# Fitting a nanobody to a DUF2442 protein

The binder covered a patch of loops, strands and helices on a DUF2442 domain-containing protein from Geobacteraceae, where nonpolar side chains lay among aspartates and exposed backbone. All structures and binding changes described here were computed, not measured.

Target: MYWDVISATVTNHLEFSVTFADGLSGRVKLLPTHLHGVFAPLGDPDMFNRLQVSDGFVSWPGNIDLAPDAMYEAIRRDGEWLLD

Starting nanobody: QVQLVESGGGSVQAGGSLRLSCAASGNIFSIHQMGWFRQAPGKEREGVAALHVITRRTYYADSVKGRFTVSLDNAKNTVYLQMNSLKPEDTALYYCAAAKDPALSGLGLEEDYDYWGQGTQVTVSA

Backbone model:
Amino acid sequence: MYWDVISATVTNHLEFSVTFADGLSGRVKLLPTHLHGVFAPLGDPDMFNRLQVSDGFVSWPGNIDLAPDAMYEAIRRDGEWLLD
Amino acid sequence: QVQLVESGGGSVQAGGSLRLSCAASGNIFSIHQMGWFRQAPGKEREGVAALHVITRRTYYADSVKGRFTVSLDNAKNTVYLQMNSLKPEDTALYYCAAAKDPALSGLGLEEDYDYWGQGTQVTVSA
């Protein structure tokens, strides 16, 4: 799918850049207000730095994933995704 | 506001099958993920299966993988849980849940889901 993530790189704490299968790229930033539920562990930089790409989506250890369709749409629309 | 109504629960002998349904109504366009949870007597409610609405990606707890299948019928706004090869330890109250957070992927935790059904009982006898 065009919203498949092909690469992602941590650029700062709670921040990474991403490139999609169709060449779209942009920035994702998790604001502290999003660090709840399944996302709570990402507040630890050691955990956040373990970002990886699997099967077209970004993930972290512990089954912490971000939905690539929502990421793509936000970046297509705004050039970045600020998760609030 | 979203309403979720489960159906299809019942009693079955071990090795049998059941299909649960969860009909969604209301502001369904705000929903990005559907999930199934279950709670056995005296235990915490646990995630069983989930489906992300747009990508149709599915996720399963290890204890049900290969036996349970979650699916979505968009025309009916209904998510299903097909449960095969049922075991007595699958006995529980099964809940349908829906999440508004478009970022959610994977099973998630109970607190990641915003709307809940009333539950439907599944009883598997030895």
């Amino acid at each position: 799918m065009y919203w498949d993530v092909i690469s992602a790189t941590v650029t700062n704490h709670l921040e990474f850049s991403v490139t999609f299968a169709d060449g779209l790229s942009g920035r994702v930033k998790l604001l502290p207000t999003h660090l709840h539920g399944v996302f709570a562990p990402l507040g630890d930089p050691d955990m956040f730095n373990r970002l990886q790409v699997s099967d077209g989506f970004v993930s972290w250890p512990g089954n912490i994933d971000l939905a690539p369709d929502a990421m793509y749409e936000a970046i297509r629309r705004d050039g970045e995704w600020l998760l609030d | 506001q979203v309403q979720l109504v489960e159906s299809g629960g019942g009693s079955v002998q071990a090795g049998g099958s059941l299909r649960l349904s969860c009909a969604a109504s209301g502001n369904i366009f705000s929903i990005h993920q559907m999930g199934w949870f279950r709670q056995a007597p005296g235990k915490e409610r646990e995630g069983v299966a989930a489906l992300h609405v747009i990508t149709r990606r599915t996720y399963y707890a290890d204890s049900v993988k290969g036996r349970f299948t979650v699916s979505l019928d968009n025309a009916k706004n209904t998510v299903y849980l097909q449960m095969n090869s049922l075991k007595p330890e699958d006995t529980a109250l099964y809940y349908c849940a829906a999440a508004k957070d478009p970022a959610l992927s994977g099973l998630g935790l109970e607190e990641d889901y915003d709307y809940w059904g009333q539950g439907t009982q599944v009883t598997v006898s030895a």

Numbering ran sequentially along each chain, with no antibody scheme applied. The binder's CDR2 loop lay against target W3, F57 and D69. Its CDR3 loop covered target D65 through A67, reached H34 and W81, and crossed G37 and V38.

## CDR3 and its neighbors

The first mutant combined G106→S, L109→M and D112→E. Binder G106 had grazed target D65, while L109 and D112 rested against target G37 and V38, with D112 hydrogen bonding to the V38 backbone. With these mutations, the binder was predicted to hold the target less firmly. No reliable pose emerged to assign blame, and the starting sequence remained the working design.

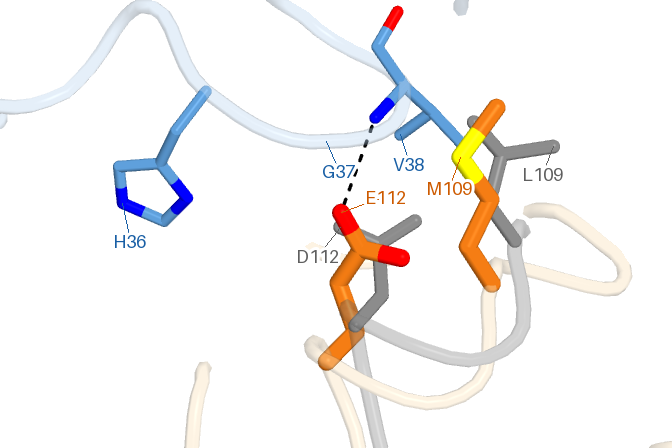
D112→E and L109→M are shown near target H36, G37 and V38, with old side chains gray, new ones orange and target residues blue. Here and below, any dashes link polar atoms that lie close in one sampled model; a bond that most other predictions lack is treated as absent in the text.

L104→I changed a leucine that lightly touched target V38, F39 and A67. Per the model, binding moved sharply downward. The pose was uncertain, but branching closer to the backbone may have disturbed the loop.

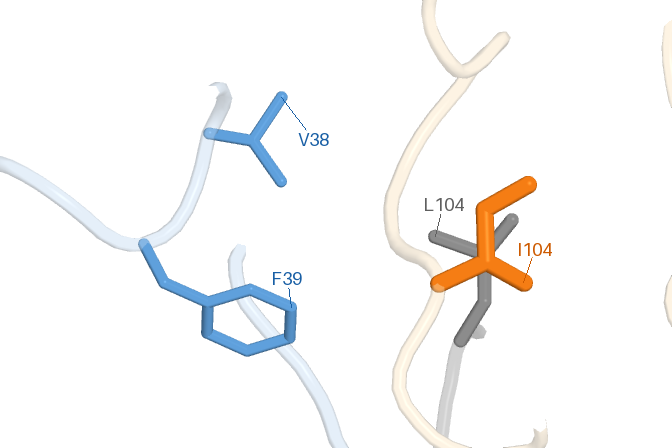
L104→I is shown beside target V38 and F39.

H52→K, D101→Y and A103→Y replaced residues that hydrogen bonded to target D69, H34 and A67, respectively. A103 bonded backbone to backbone and also leaned on target W81. This mutant lost much of its predicted affinity and could not be placed reliably. The tyrosines may have crowded the interface.

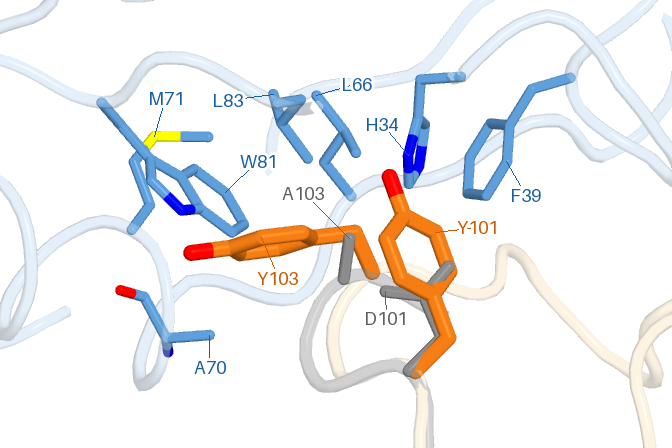
A103→Y and D101→Y are overlaid on the earlier pose near target H34, F39 and W81.

S105→A removed a hydroxyl from a residue lying against target D65, L66 and A67. The direction of computed binding was upward. Alanine met target F57, D65 and A67, perhaps sparing the cost of stripping water from a hydroxyl with no evident partner on the target. This became the working design.

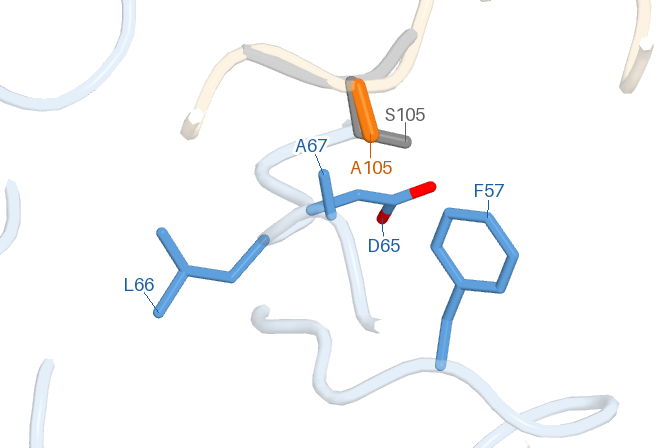
S105→A is shown among target F57, D65, L66 and A67.

## Around target D69, H34 and F57

Next came T55→D, G108→L and D112→N. Binder T55 had rested on target W3 and D69, G108 had brushed V38, and D112 had bonded to the V38 backbone. Predicted binding showed a large loss relative to the working design. Repulsion between the new aspartate and target D69 was plausible, though no dependable structure supported it.

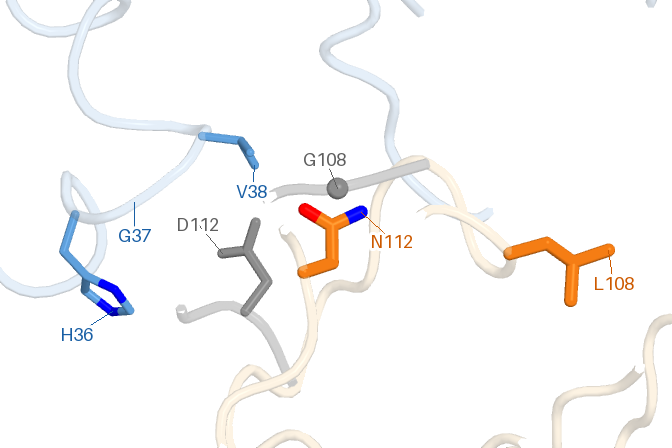
D112→N and G108→L are shown near target H36, G37 and V38.

D101→L replaced an aspartate that now only skimmed target H34 and F39. Modelled binding went down steeply, leaving the pose unresolved. Such light contacts did not explain the loss, though the aspartate may have helped shape CDR3.

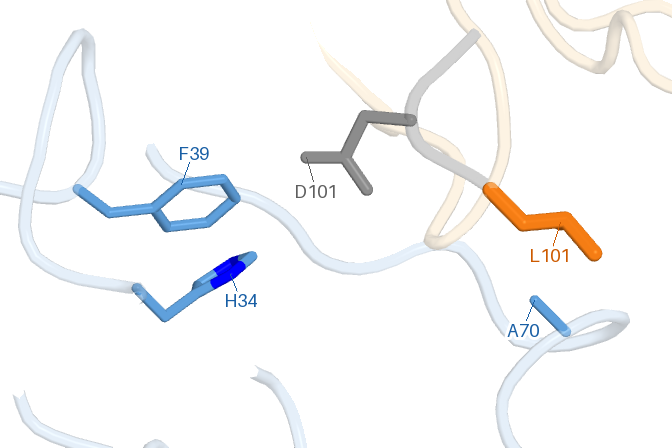
D101→L is shown near target H34, F39 and A70.

R57→M, D101→S and G106→T followed. Binder R57 had hydrogen bonded to the backbone of target D55 and lain against target F57; D101 had skimmed H34 and F39, and G106 had grazed D65. The binder was predicted to hold the target far less firmly. No trustworthy pose resulted, but methionine's side chain could not have donated arginine's hydrogen bond.

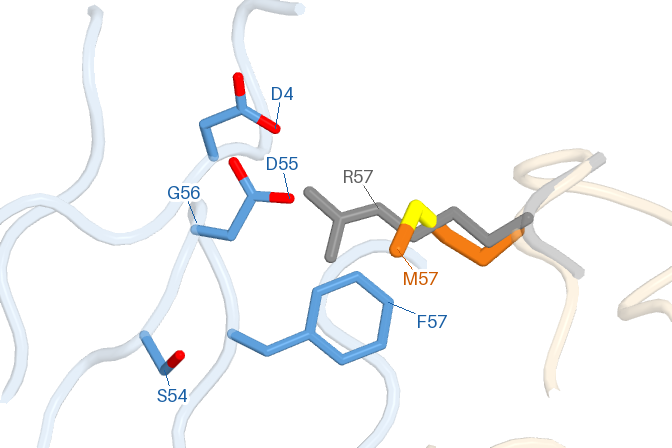
R57→M is overlaid on the earlier pose near target D55 and F57.

R57→F, A103→I and D112→F altered the binder's contacts with target D55 and F57, A67 and W81, and G37 and V38, respectively. In the model, binding moved far downward. The placement was unclear; added bulk and lost side-chain hydrogen bonds could both have contributed.

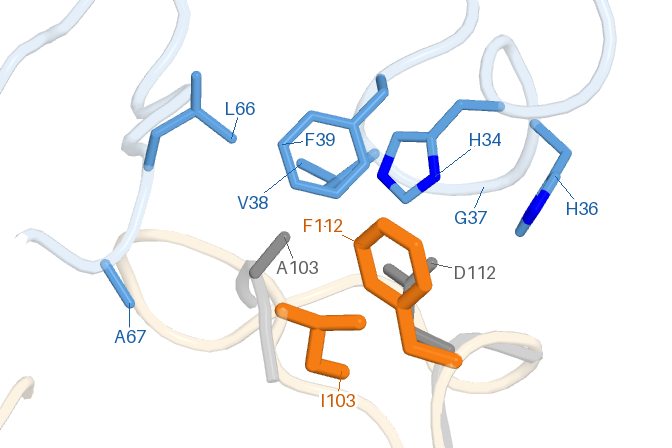
A103→I and D112→F are overlaid on the earlier pose near target G37, V38 and A67.

## The target's G37 to F39 stretch

L104→Y, L109→W and D112→N all changed residues around target V38, which L104 had brushed, L109 had pressed against and D112 had hydrogen bonded. The mutant lost predicted affinity. Y104 settled against target V38 and F39, but W109 lost G37, and N112 only grazed V38. In CDR2, binder R57 traded its bond to target D55 for a salt bridge with D65, Y59 bonded to D65 too, and T55 reached target F57. The larger rings may have shifted the binder, gaining contacts that did not repay those lost.

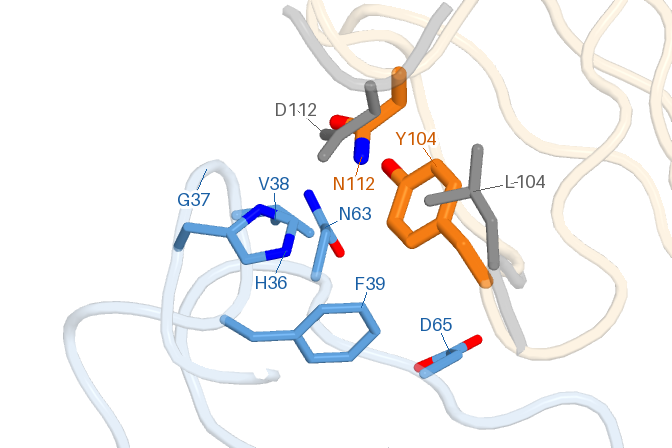
L104→Y and D112→N are shown near target G37, V38, F39 and D65.

L104→M, L109→V and D112→W revisited the same residues and their contacts around target V38. Computed binding pointed steeply downward, with no credible pose. Tryptophan may have been too large to preserve the bond to the V38 backbone.

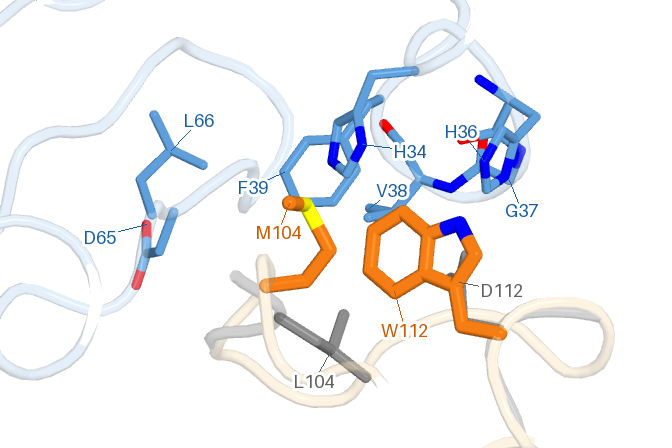
D112→W and L104→M are overlaid on the earlier pose near target G37, V38 and F39.

## CDR2 beside target W3

I54→L, R57→K and L104→T came together. Binder I54 had rested on target W3 and D69, R57 had engaged D55 and F57, and L104 had brushed V38, F39 and A67. The predicted result was a large loss against the working design. Without a reliable structure, the contacts offered no explanation.

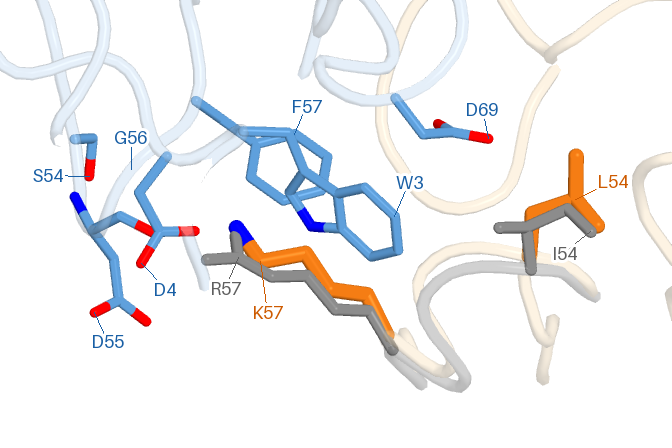
R57→K and I54→L are overlaid on the earlier pose near target W3, D55, F57 and D69.

Another mutant joined I54→L with Y59→M and A103→N. Besides I54's contacts with target W3 and D69, Y59 had lightly touched F57 and D65, and A103 had engaged A67 and W81. Expected binding went down sharply. The pose was undetermined, though asparagine may have fitted alanine's space poorly.

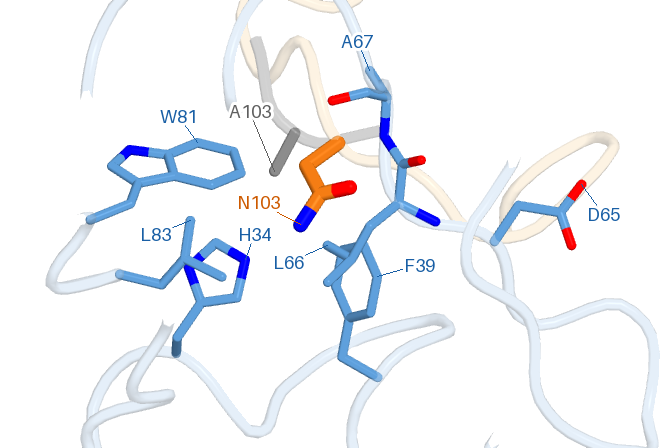
A103→N is overlaid on the earlier pose near target A67 and W81.

I54→F, R57→Y and D112→N changed the residues facing target W3 and D69, D55 and F57, and G37 and V38, respectively. With these mutations, the modelled binder held the target more firmly. F54 kept isoleucine's partners, Y57 hydrogen bonded to target W3, and binder L104 settled against F39. N112 preserved the V38 backbone bond, suggesting that it needed no charge. No mutation could be credited alone, and all three joined A105 in the working design.

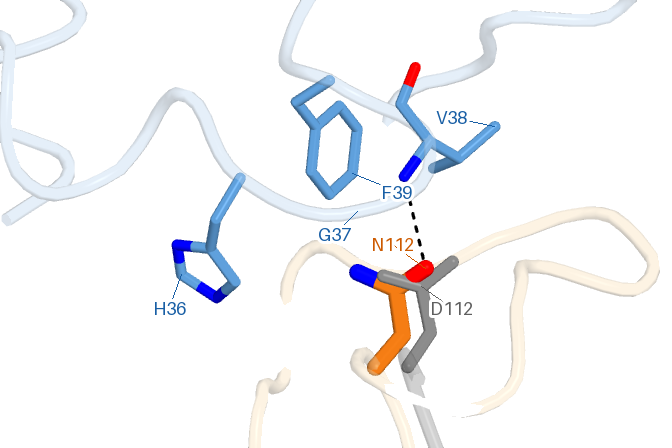
D112→N is shown beside target H36, G37, V38 and F39.

## CDR3 between target A67 and V38

F54→P, A105→T and L109→I replaced residues lying against target W3 and D69, D65 and A67, and G37 and V38, respectively. Per the model, binding moved upward. P54 only grazed D69, I109 kept leucine's partners, and T105 contacted target F57, D65, L66 and A67. Threonine restored a hydroxyl but, unlike serine, also brought a methyl group, which may have filled the site better. Proline may have stiffened CDR2. Their separate contributions were unknown, and all three were carried forward.

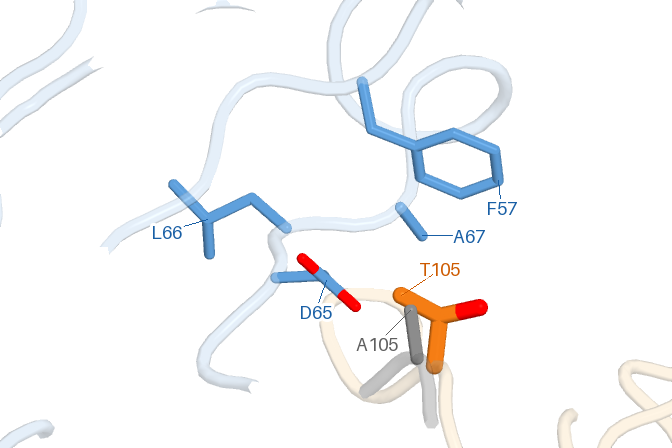
A105→T is shown among target F57, D65, L66 and A67.

A103→G removed the methyl group from the residue that leaned on target W81 and bonded to the A67 backbone. The mutant lost a great deal of predicted affinity and had no dependable pose. Glycine could still have made that bond, so lost packing or added flexibility seemed the likelier cause.

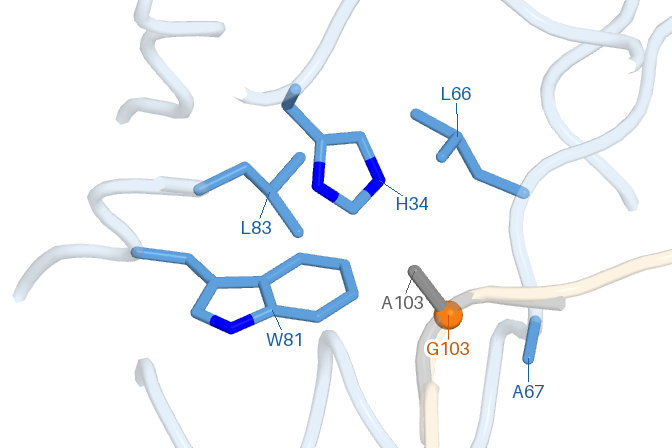
A103→G is overlaid on the earlier pose near target A67 and W81.

G108→E put a charged side chain where glycine had just brushed target V38. The direction of computed binding was sharply downward. No reliable pose emerged; the loop may have needed glycine's small size or unusual backbone angles.

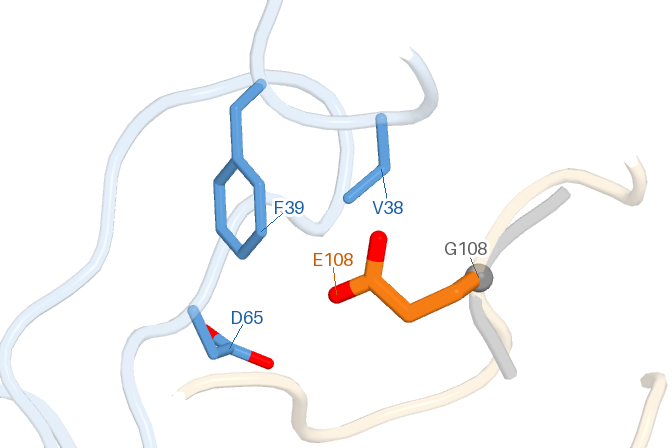
G108→E is overlaid on the earlier pose near target V38, F39 and D65.

## The whole interface

The best design carried I54→P, R57→Y, S105→T, L109→I and D112→N. It was predicted to bind far better than the start, with a confidently modelled interface.

Final nanobody: QVQLVESGGGSVQAGGSLRLSCAASGNIFSIHQMGWFRQAPGKEREGVAALHVPTRYTYYADSVKGRFTVSLDNAKNTVYLQMNSLKPEDTALYYCAAAKDPALTGLGIEENYDYWGQGTQVTVSA

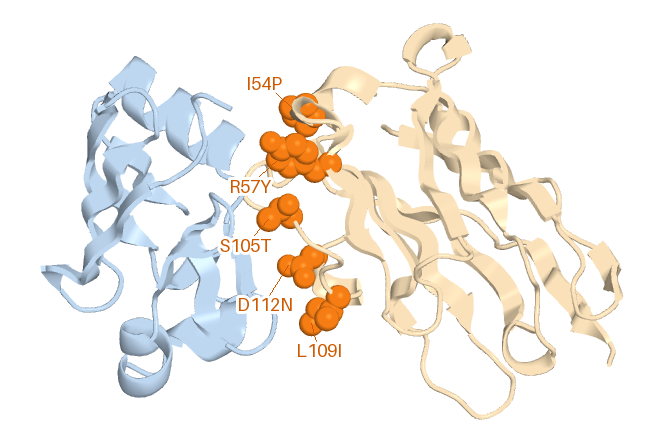
The final complex is shown with the target pale blue, the binder pale orange and side chains that differ from the start as orange spheres.

In CDR3, the predictions favored alanine at binder position 103, against target A67 and W81, and leucine at 104, beside F39. They favored a compact, methyl-bearing side chain at 105 and aspartate at 101, near target H34. Along target G37 and V38, the better designs had leucine or isoleucine at 109 and aspartate or asparagine at 112, while the untested E111 bonded to the G37 backbone.

In CDR2, the favored design kept H52 and T55 against target D69 and offered target W3 a hydrogen bond from Y57, while position 54 accepted quite different shapes. Single mutations argued against glycine at 103, isoleucine at 104, leucine at 101 and glutamate at 108. Less directly, the combined mutants' predictions discouraged larger residues at 103 and 112, replacing G106, and placing a negative charge beside target D69.